Nanobody variants against a LytR/AlgR family response regulator

A proline, set in a loop between a helix and a strand, marked the site studied on this LytR/AlgR family response regulator transcription factor from Perlabentimonas gracilis. The binder was a nanobody (VHH). All structures and binding outcomes described here were computed, not measured.

Target sequence: MTLYNRKLQVPFRGKSRLLPLDEILYACWKDGKTIIHAKEIDGLWLAKPLKEVEETLVPLGFARVNHSTLVNLNHVTKLQGHPERYVLVSGTHRIDVSQRKYPHIRQLLTQR

Starting nanobody: EVQLVESGGGLVQAGGSLRLSCVASGISLSSNINAWYRQPPGNERDWVATINRRFKIYADSVKGRFTVSRDNAKNTLYLQMNSLEPEDTATYYCWDFNRDIWGQGTLVTVSS

Modelled complex:
Amino acid sequence: MTLYNRKLQVPFRGKSRLLPLDEILYACWKDGKTIIHAKEIDGLWLAKPLKEVEETLVPLGFARVNHSTLVNLNHVTKLQGHPERYVLVSGTHRIDVSQRKYPHIRQLLTQR
Amino acid sequence: EVQLVESGGGLVQAGGSLRLSCVASGISLSSNINAWYRQPPGNERDWVATINRRFKIYADSVKGRFTVSRDNAKNTLYLQMNSLEPEDTATYYCWDFNRDIWGQGTLVTVSS
Repeated sequence: MTLYNRKLQVPFRGKSRLLPLDEILYACWKDGKTIIHAKEIDGLWLAKPLKEVEETLVPLGFARVNHSTLVNLNHVTKLQGHPERYVLVSGTHRIDVSQRKYPHIRQLLTQR
Repeated sequence: EVQLVESGGGLVQAGGSLRLSCVASGISLSSNINAWYRQPPGNERDWVATINRRFKIYADSVKGRFTVSRDNAKNTLYLQMNSLEPEDTATYYCWDFNRDIWGQGTLVTVSS
């Protein structure tokens, strides 16, 4: 998976599209593919394991929050730890944070 | 012109510490994503750590031992490496995301 000029190359409508990293809110594993959830465009996915996408994006400010979801930390607007562990992404997308991952995610989001 | 220059590498005993520096010229690091990578002898370049305005992220292999930081006044990226192990032997490179440029590298050799 290749970055070009701060953008992620993704398939779209039979061609490639260069997606700015800031457009990506989170990615999740579903039905044998990695679904890319972006701000303004739907229908994005990669025929790649989430682990491979994670290896590319974690150096760029993404974090795995549970077994199926990789979140762009730059779009997290809230972290909740009790009674349930989750993040809000872009103010509206609630994504669970596993108990194992929570201390790491809290550390990342509260450092300055 | 835009340039990154690493320094601070050398020979160190296992368990020791080193601080690497990467001085940037022609660009400002203060609002950017910067990273350290390393290339062990005969191997591919591996991600080590990333810093931006909001957070610092580390590869699992260095977490708790290495600290990335930035001094905006000196336009310099740092990597503090503690508790060094022989497997940390590599050429260390700094990287600027916005310009997609690398420094020349600085060799770190950790002897047992």

Numbering ran sequentially along each chain rather than by an antibody scheme, and edits always refer to the binder. In the starting model, framework W47 lay against target V58 and the proline, P59, while CDR2 T50 touched P59 and hydrogen-bonded to its backbone. Further along CDR2, R54, F55 and K56 met target G61, L73, N74 and Q111. In CDR3, W95 contacted target L60, and F97 contacted R6, L21 and L60. This design was the first baseline, the running best on which each variant was built and against which it was compared.

Variant 1. R54Q/F55H, in CDR2, was expected to hurt binding. R54 had hydrogen-bonded to the backbone of target L73 and N74, and F55 had rested on G61, L73, N74 and Q111. The variant could not be placed reliably on the target. Glutamine is shorter than arginine and uncharged, and histidine is more polar than phenylalanine, so either edit could have been responsible.

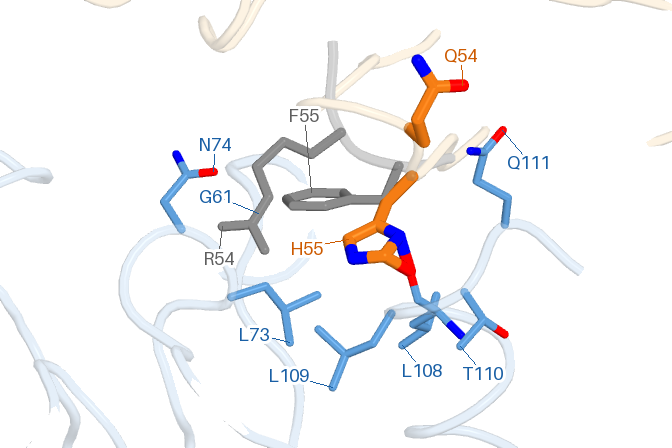
R54Q/F55H near target G61, L73, N74 and Q111, with old side chains in gray, new ones in orange and target residues in blue. Only one of the repeated predictions is pictured each time, with dashes for its possible hydrogen bonds; some don't hold up in repeat predictions, and the text doesn't count them.

Variant 2. I33L/T50P was a poorer predicted binder, and its position on the target was uncertain. I33, in CDR1, had only grazed target P59 and L60, whereas T50 had bonded to the P59 backbone. Proline has neither a hydroxyl nor a backbone NH to donate, making T50P the likelier, though unproven, cause.

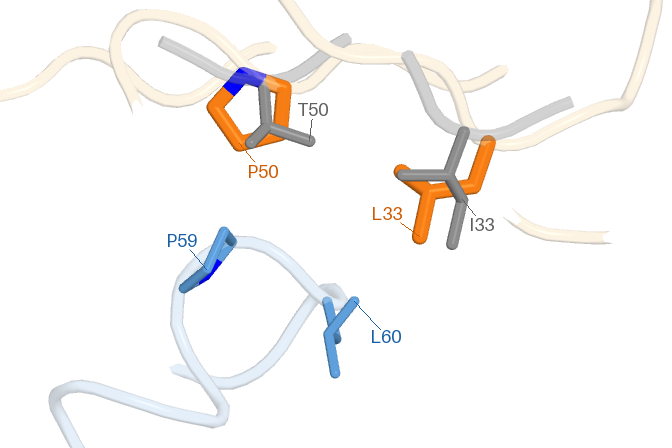
I33L/T50P beside target P59 and L60.

Variant 3. F55Y/K56I scored below the baseline and gave no dependable model of the complex. Tyrosine added a hydroxyl to the ring that had lain against target L73. K56 had touched target Q111 and bonded to it through its own backbone, a geometry that branched isoleucine may have disturbed. The two effects were not separated.

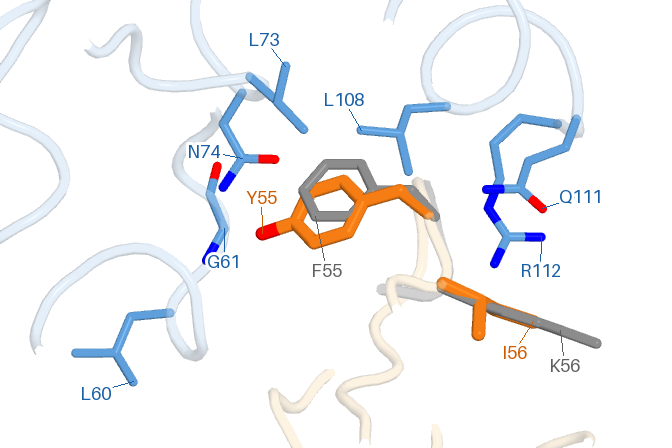
F55Y/K56I with target G61, L73, N74 and Q111.

Variant 4. R54M/I57L/F97I/N98R was expected to reduce affinity. Methionine removed the polar group that R54 had offered the target backbone, and isoleucine replaced the F97 ring at target R6, L21 and L60. CDR2 I57 and CDR3 N98 had made only glancing contacts, although R98 would have put a positive charge near target R6. No clear binding mode emerged, and no single edit could be blamed.

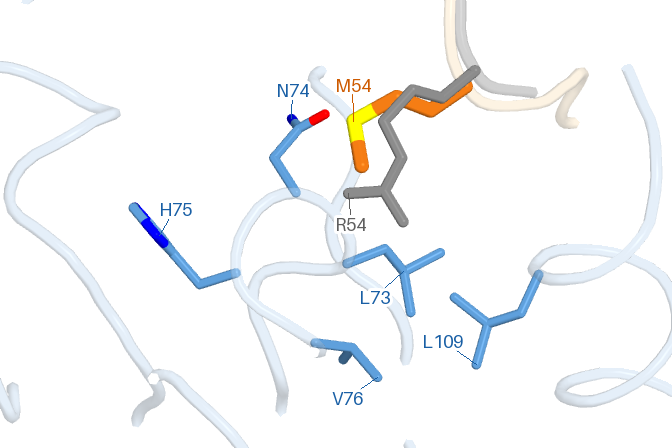
R54M near target L73, N74 and V76, with the variant laid onto the earlier design's pose.

Variant 5. T50Q alone was predicted to be damaging. Threonine had both touched target P59 and bonded to its backbone, but with glutamine the nanobody found no convincing placement. Glutamine can also donate a hydrogen bond, so the result suggested that this position needed a short donor, and that a longer one overreached.

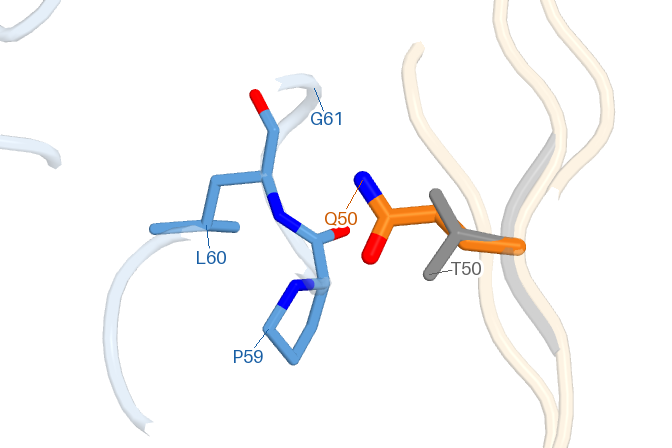
T50Q beside target P59, L60 and G61, with the variant laid onto the earlier design's pose.

Variant 6. I33S/F55P was expected to hurt, and left the binding geometry unresolved. Serine removed a nonpolar side chain from the edge of target P59 and L60. Proline took away the ring that had covered target G61 and L73, and may also have constrained the CDR2 backbone unfavorably.

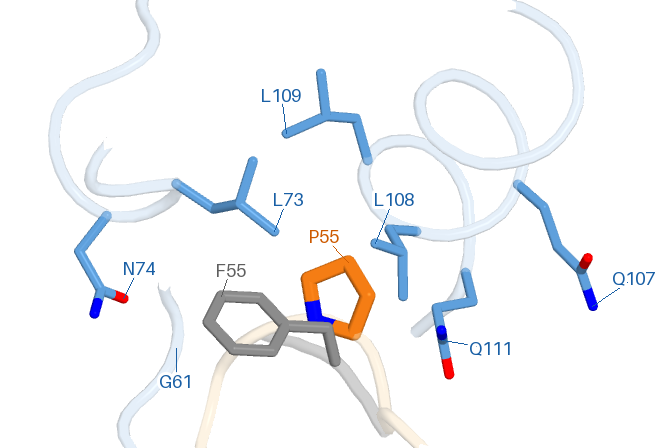
F55P near target G61, L73, N74 and Q111, with the variant laid onto the earlier design's pose.

Variant 7. The single edit F97D gave a poorer predicted binder. F97 had lain against target R6, L21 and L60, and no reliable arrangement was found with aspartate. Although a carboxylate could in principle pair with R6, losing the ring and placing a charge beside the leucines probably cost more.

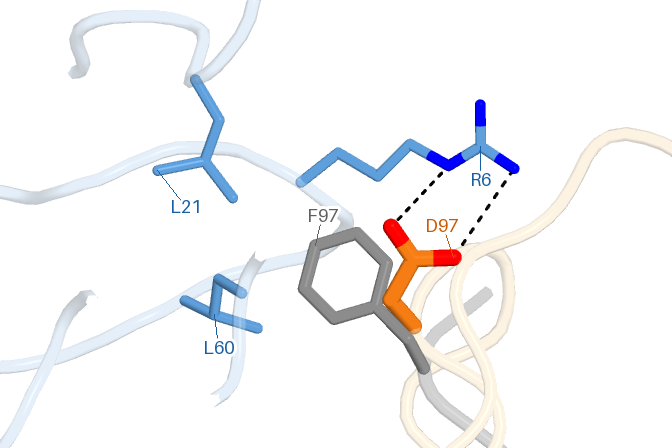
F97D with target R6, L21 and L60.

Variant 8. F55S was expected to reduce affinity. The contacts of F55 with target G61, L73, N74 and Q111 gave way to a poorly defined complex. Because this edit stood alone, it suggested that a small polar side chain offered too little nonpolar surface to L73.

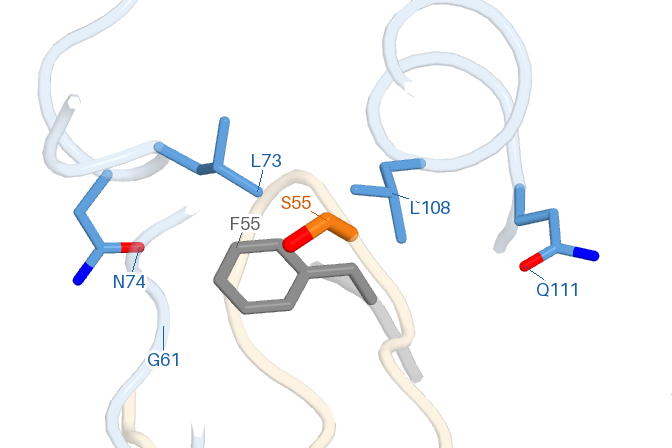
F55S facing target G61, L73, N74 and Q111.

Variant 9. F55V/D100N was a better predicted binder and became the baseline. V55 kept only the contact with target L73, giving up those with G61, N74 and Q111. Position 100, in CDR3, had no consistent contact before or after. Unlike serine, valine remained hydrophobic, and its compactness may have let CDR2 sit more comfortably. Removing the D100 charge could also have contributed.

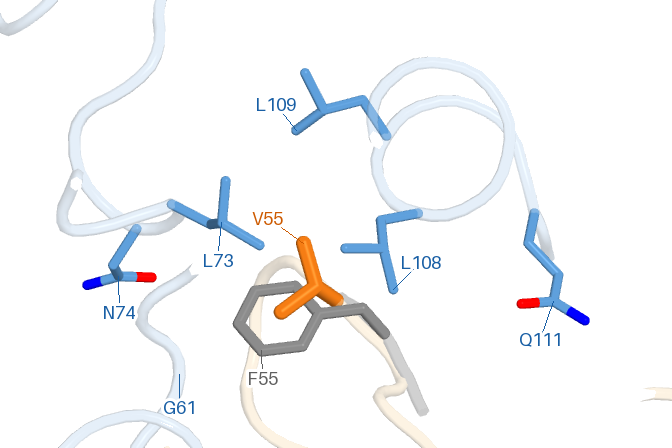
F55V near target G61, L73, N74 and L108.

Variant 10. N52T, in CDR2, was expected to enhance affinity and was carried forward. N52 had merely brushed target L60, G61 and N74, whereas T52 formed a hydrogen bond to N74. Both side chains are polar, so the gain probably came from the shorter, branched threonine holding its hydroxyl in a suitable position.

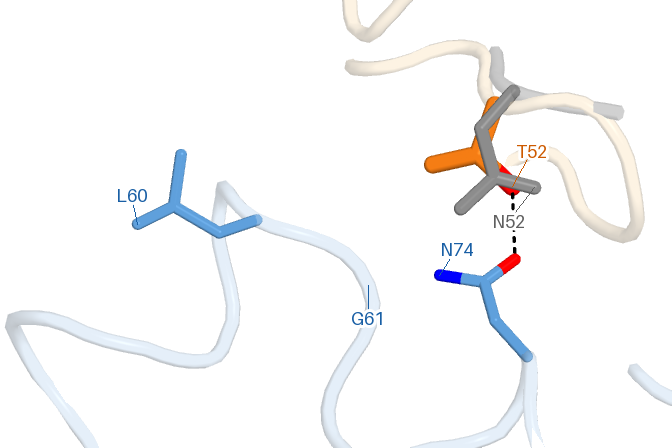
N52T with target L60, G61 and N74.

Variant 11. S28T was predicted to be tolerated, scoring about level with the baseline. Neither residue at this CDR1 position engaged the target consistently, so the added methyl group had little to act on. The edit was not kept.

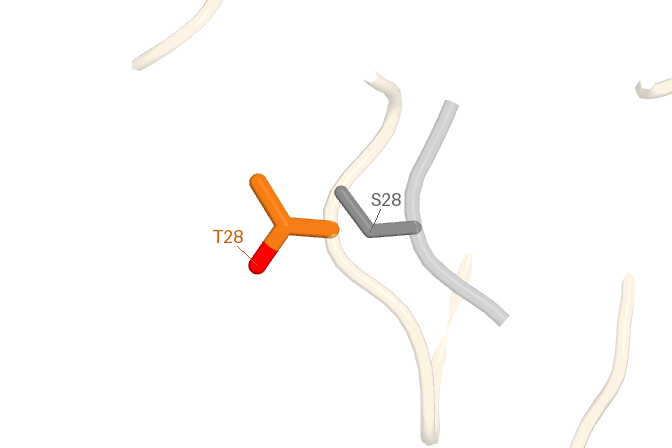
S28T, with no target residue close enough to be drawn.

Variant 12. K56R/F97Y scored far below the baseline, and the nanobody bound in a different modelled orientation. K56 had by then been only loosely touching target L108, Q111 and R112, and R56 made no lasting contact. Y97 left target R6, L21 and L60, instead touching V58 and H104 and forming hydrogen bonds with target E54, H104 and the R64 backbone. The hydroxyl may have suited the leucine patch poorly, though F97Y was not tested alone. New hydrogen bonds did not make this a better design.

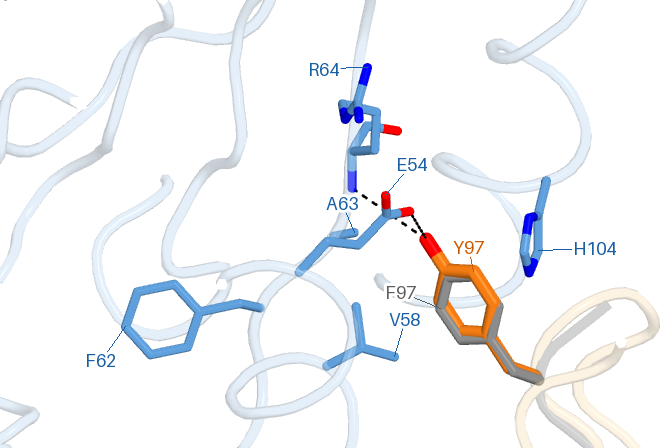
F97Y near target E54, V58, R64 and H104, with the old binder laid onto the new pose.

Variant 13. K56S/N98M was expected to hurt greatly, and no trustworthy complex was obtained. In the baseline, N98 lay against target R6, while K56 skimmed the target's C-terminal residues. Losing a polar neighbor for R6 or a long basic side chain at 56 may have mattered, but these modest contacts did not explain so large a drop.

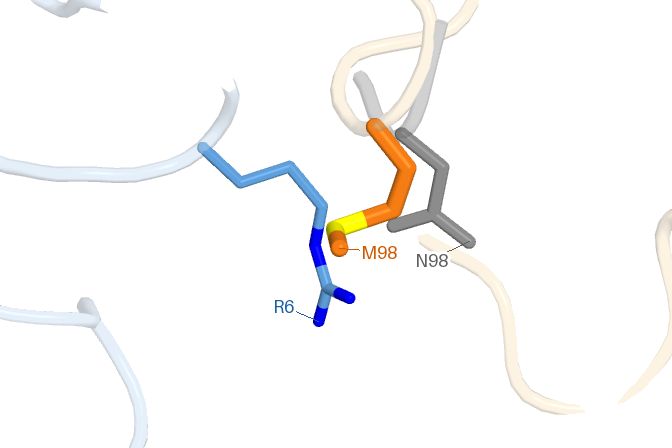
N98M beside target R6, with the variant laid onto the earlier design's pose.

Variant 14. T52P was a much poorer predicted binder. T52 had hydrogen-bonded to target N74, and with proline the placement became uncertain. The loss of the hydroxyl was a likely cause, possibly compounded by strain in the CDR2 backbone.

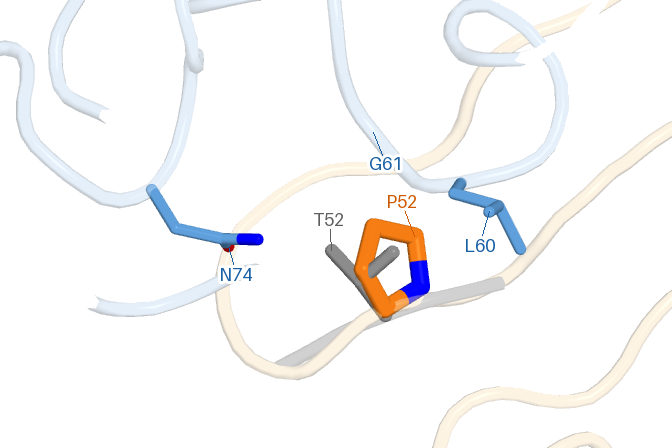
T52P near target L60, G61 and N74.

Variant 15. T52A/R54E/I57T/F97W was predicted to be severely damaging. Alanine could not reproduce the side-chain bond of T52 to target N74. Glutamate reversed the charge of R54, which in this baseline touched N74 and bonded to the target V76 backbone. Threonine shortened I57 at target G61, and tryptophan enlarged the ring at L21 and L60. The model settled on no credible orientation, and any of these edits could have contributed.

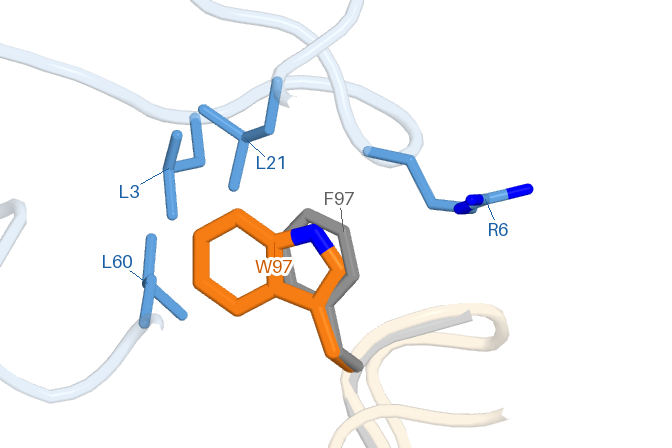
F97W with target L3, R6, L21 and L60, with the variant laid onto the earlier design's pose.

Variant 16. V55L scored below the baseline. Leucine kept the contact with target L73 and added G61, while binder I57 gained a contact with target L108. The added contacts did not account for the decline. One possibility was that the longer side chain slightly displaced CDR2, and that compact valine fitted better.

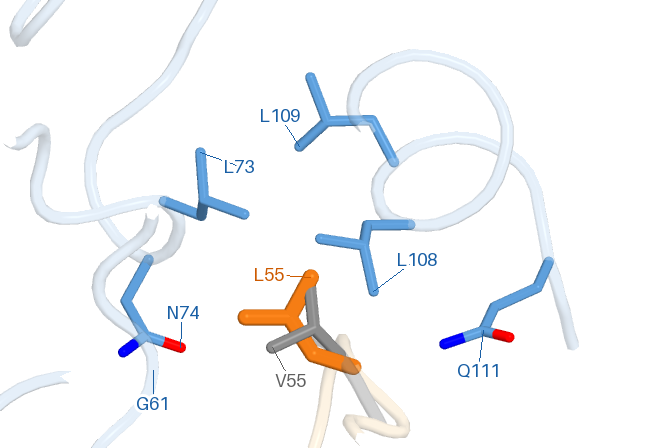
V55L near target G61, L73 and L108.

Variant 17. I33V/K56H/I57T/F97V was expected to reduce affinity sharply, and the complex could not be modelled with confidence. I33 had lain against target L60, I57 against G61, and F97 against R6, L21 and L60, while K56 had been peripheral. Shrinking both 33 and 97 may have left L60 poorly covered, although the CDR2 edits could also have been at fault.

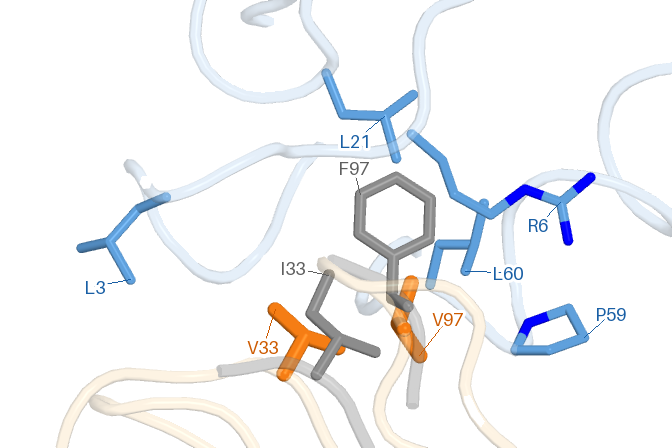
I33V/F97V around target R6, L21, P59 and L60.

Variant 18. N34V/K56R/I57Q/R99N was predicted to be advantageous and became the baseline. Where K56 had made only faint contact, R56 lay against target Q111, bonded to it through its own backbone, and bonded to the R112 backbone. Q57 exchanged the isoleucine contact at target G61 for hydrogen bonds to the V58 and F62 backbone and a contact with L108. Positions 34 (CDR1) and 99 (CDR3) had no stable contacts before or after. Elsewhere, binder R53 gained a bond to the target N74 backbone, the F97 backbone bonded to target R6, and N100 came to rest on R6. Polar side chains reaching the target's main chain offered a plausible explanation, but no edit was isolated, and K56R had also been present in the far poorer variant 12.

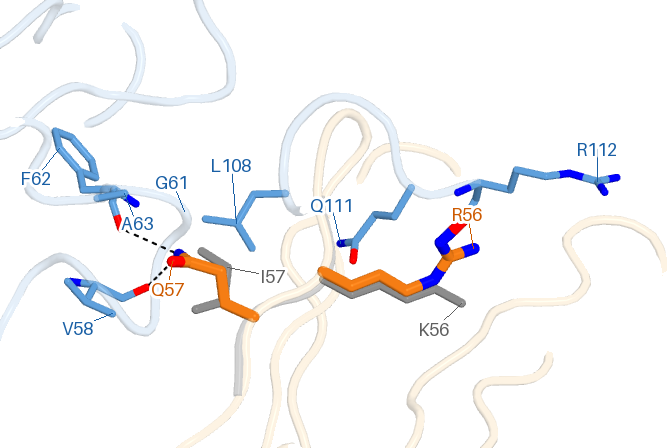
K56R/I57Q with target V58, F62, L108, Q111 and R112.

The best design overall was variant 18, which carried N34V/N52T/F55V/K56R/I57Q/R99N/D100N relative to the start. It was a far better predicted binder than the starting nanobody, although confidence in its interface was only moderate.

Final nanobody: EVQLVESGGGLVQAGGSLRLSCVASGISLSSNIVAWYRQPPGNERDWVATITRRVRQYADSVKGRFTVSRDNAKNTLYLQMNSLEPEDTATYYCWDFNNNIWGQGTLVTVSS

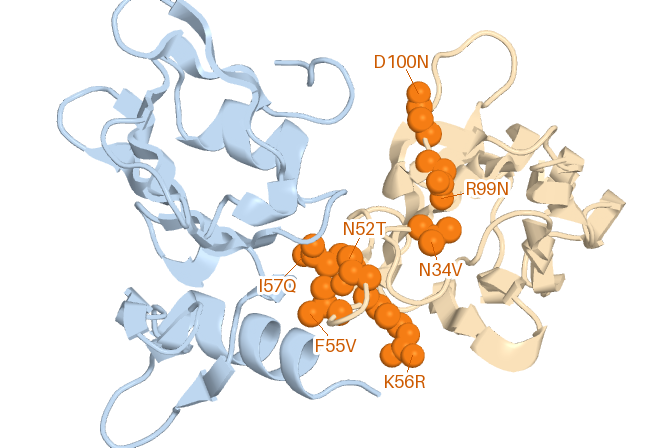
The whole final complex, with the target in pale blue, the binder in pale orange and side chains that differ from the start as orange spheres.

Taken together, the predictions favored a binder that covered the target's P59–L60 loop with nonpolar side chains and formed hydrogen bonds around it. Binder W47 lay on target V58 and P59, and I33 and W95 on L60, although W47 and W95 were never varied. Phenylalanine was favored at 97, against target L3, R6, L21 and L60, and every variant that replaced it fared worse.

In CDR2, the predictions favored short hydroxyl-bearing threonines at 50 and 52, for the target P59 backbone and N74, and a compact hydrophobic valine at 55, for L73 and L108. Longer polar side chains served the target's main chain, with R53 at N74, R54 at V76, R56 at R112 and Q57 at V58 and F62, though none was tested alone. The clearest changes to avoid were glutamine at 50, proline at 52, serine or leucine at 55, and aspartate at 97. Additional contacts did not by themselves signal stronger predicted binding.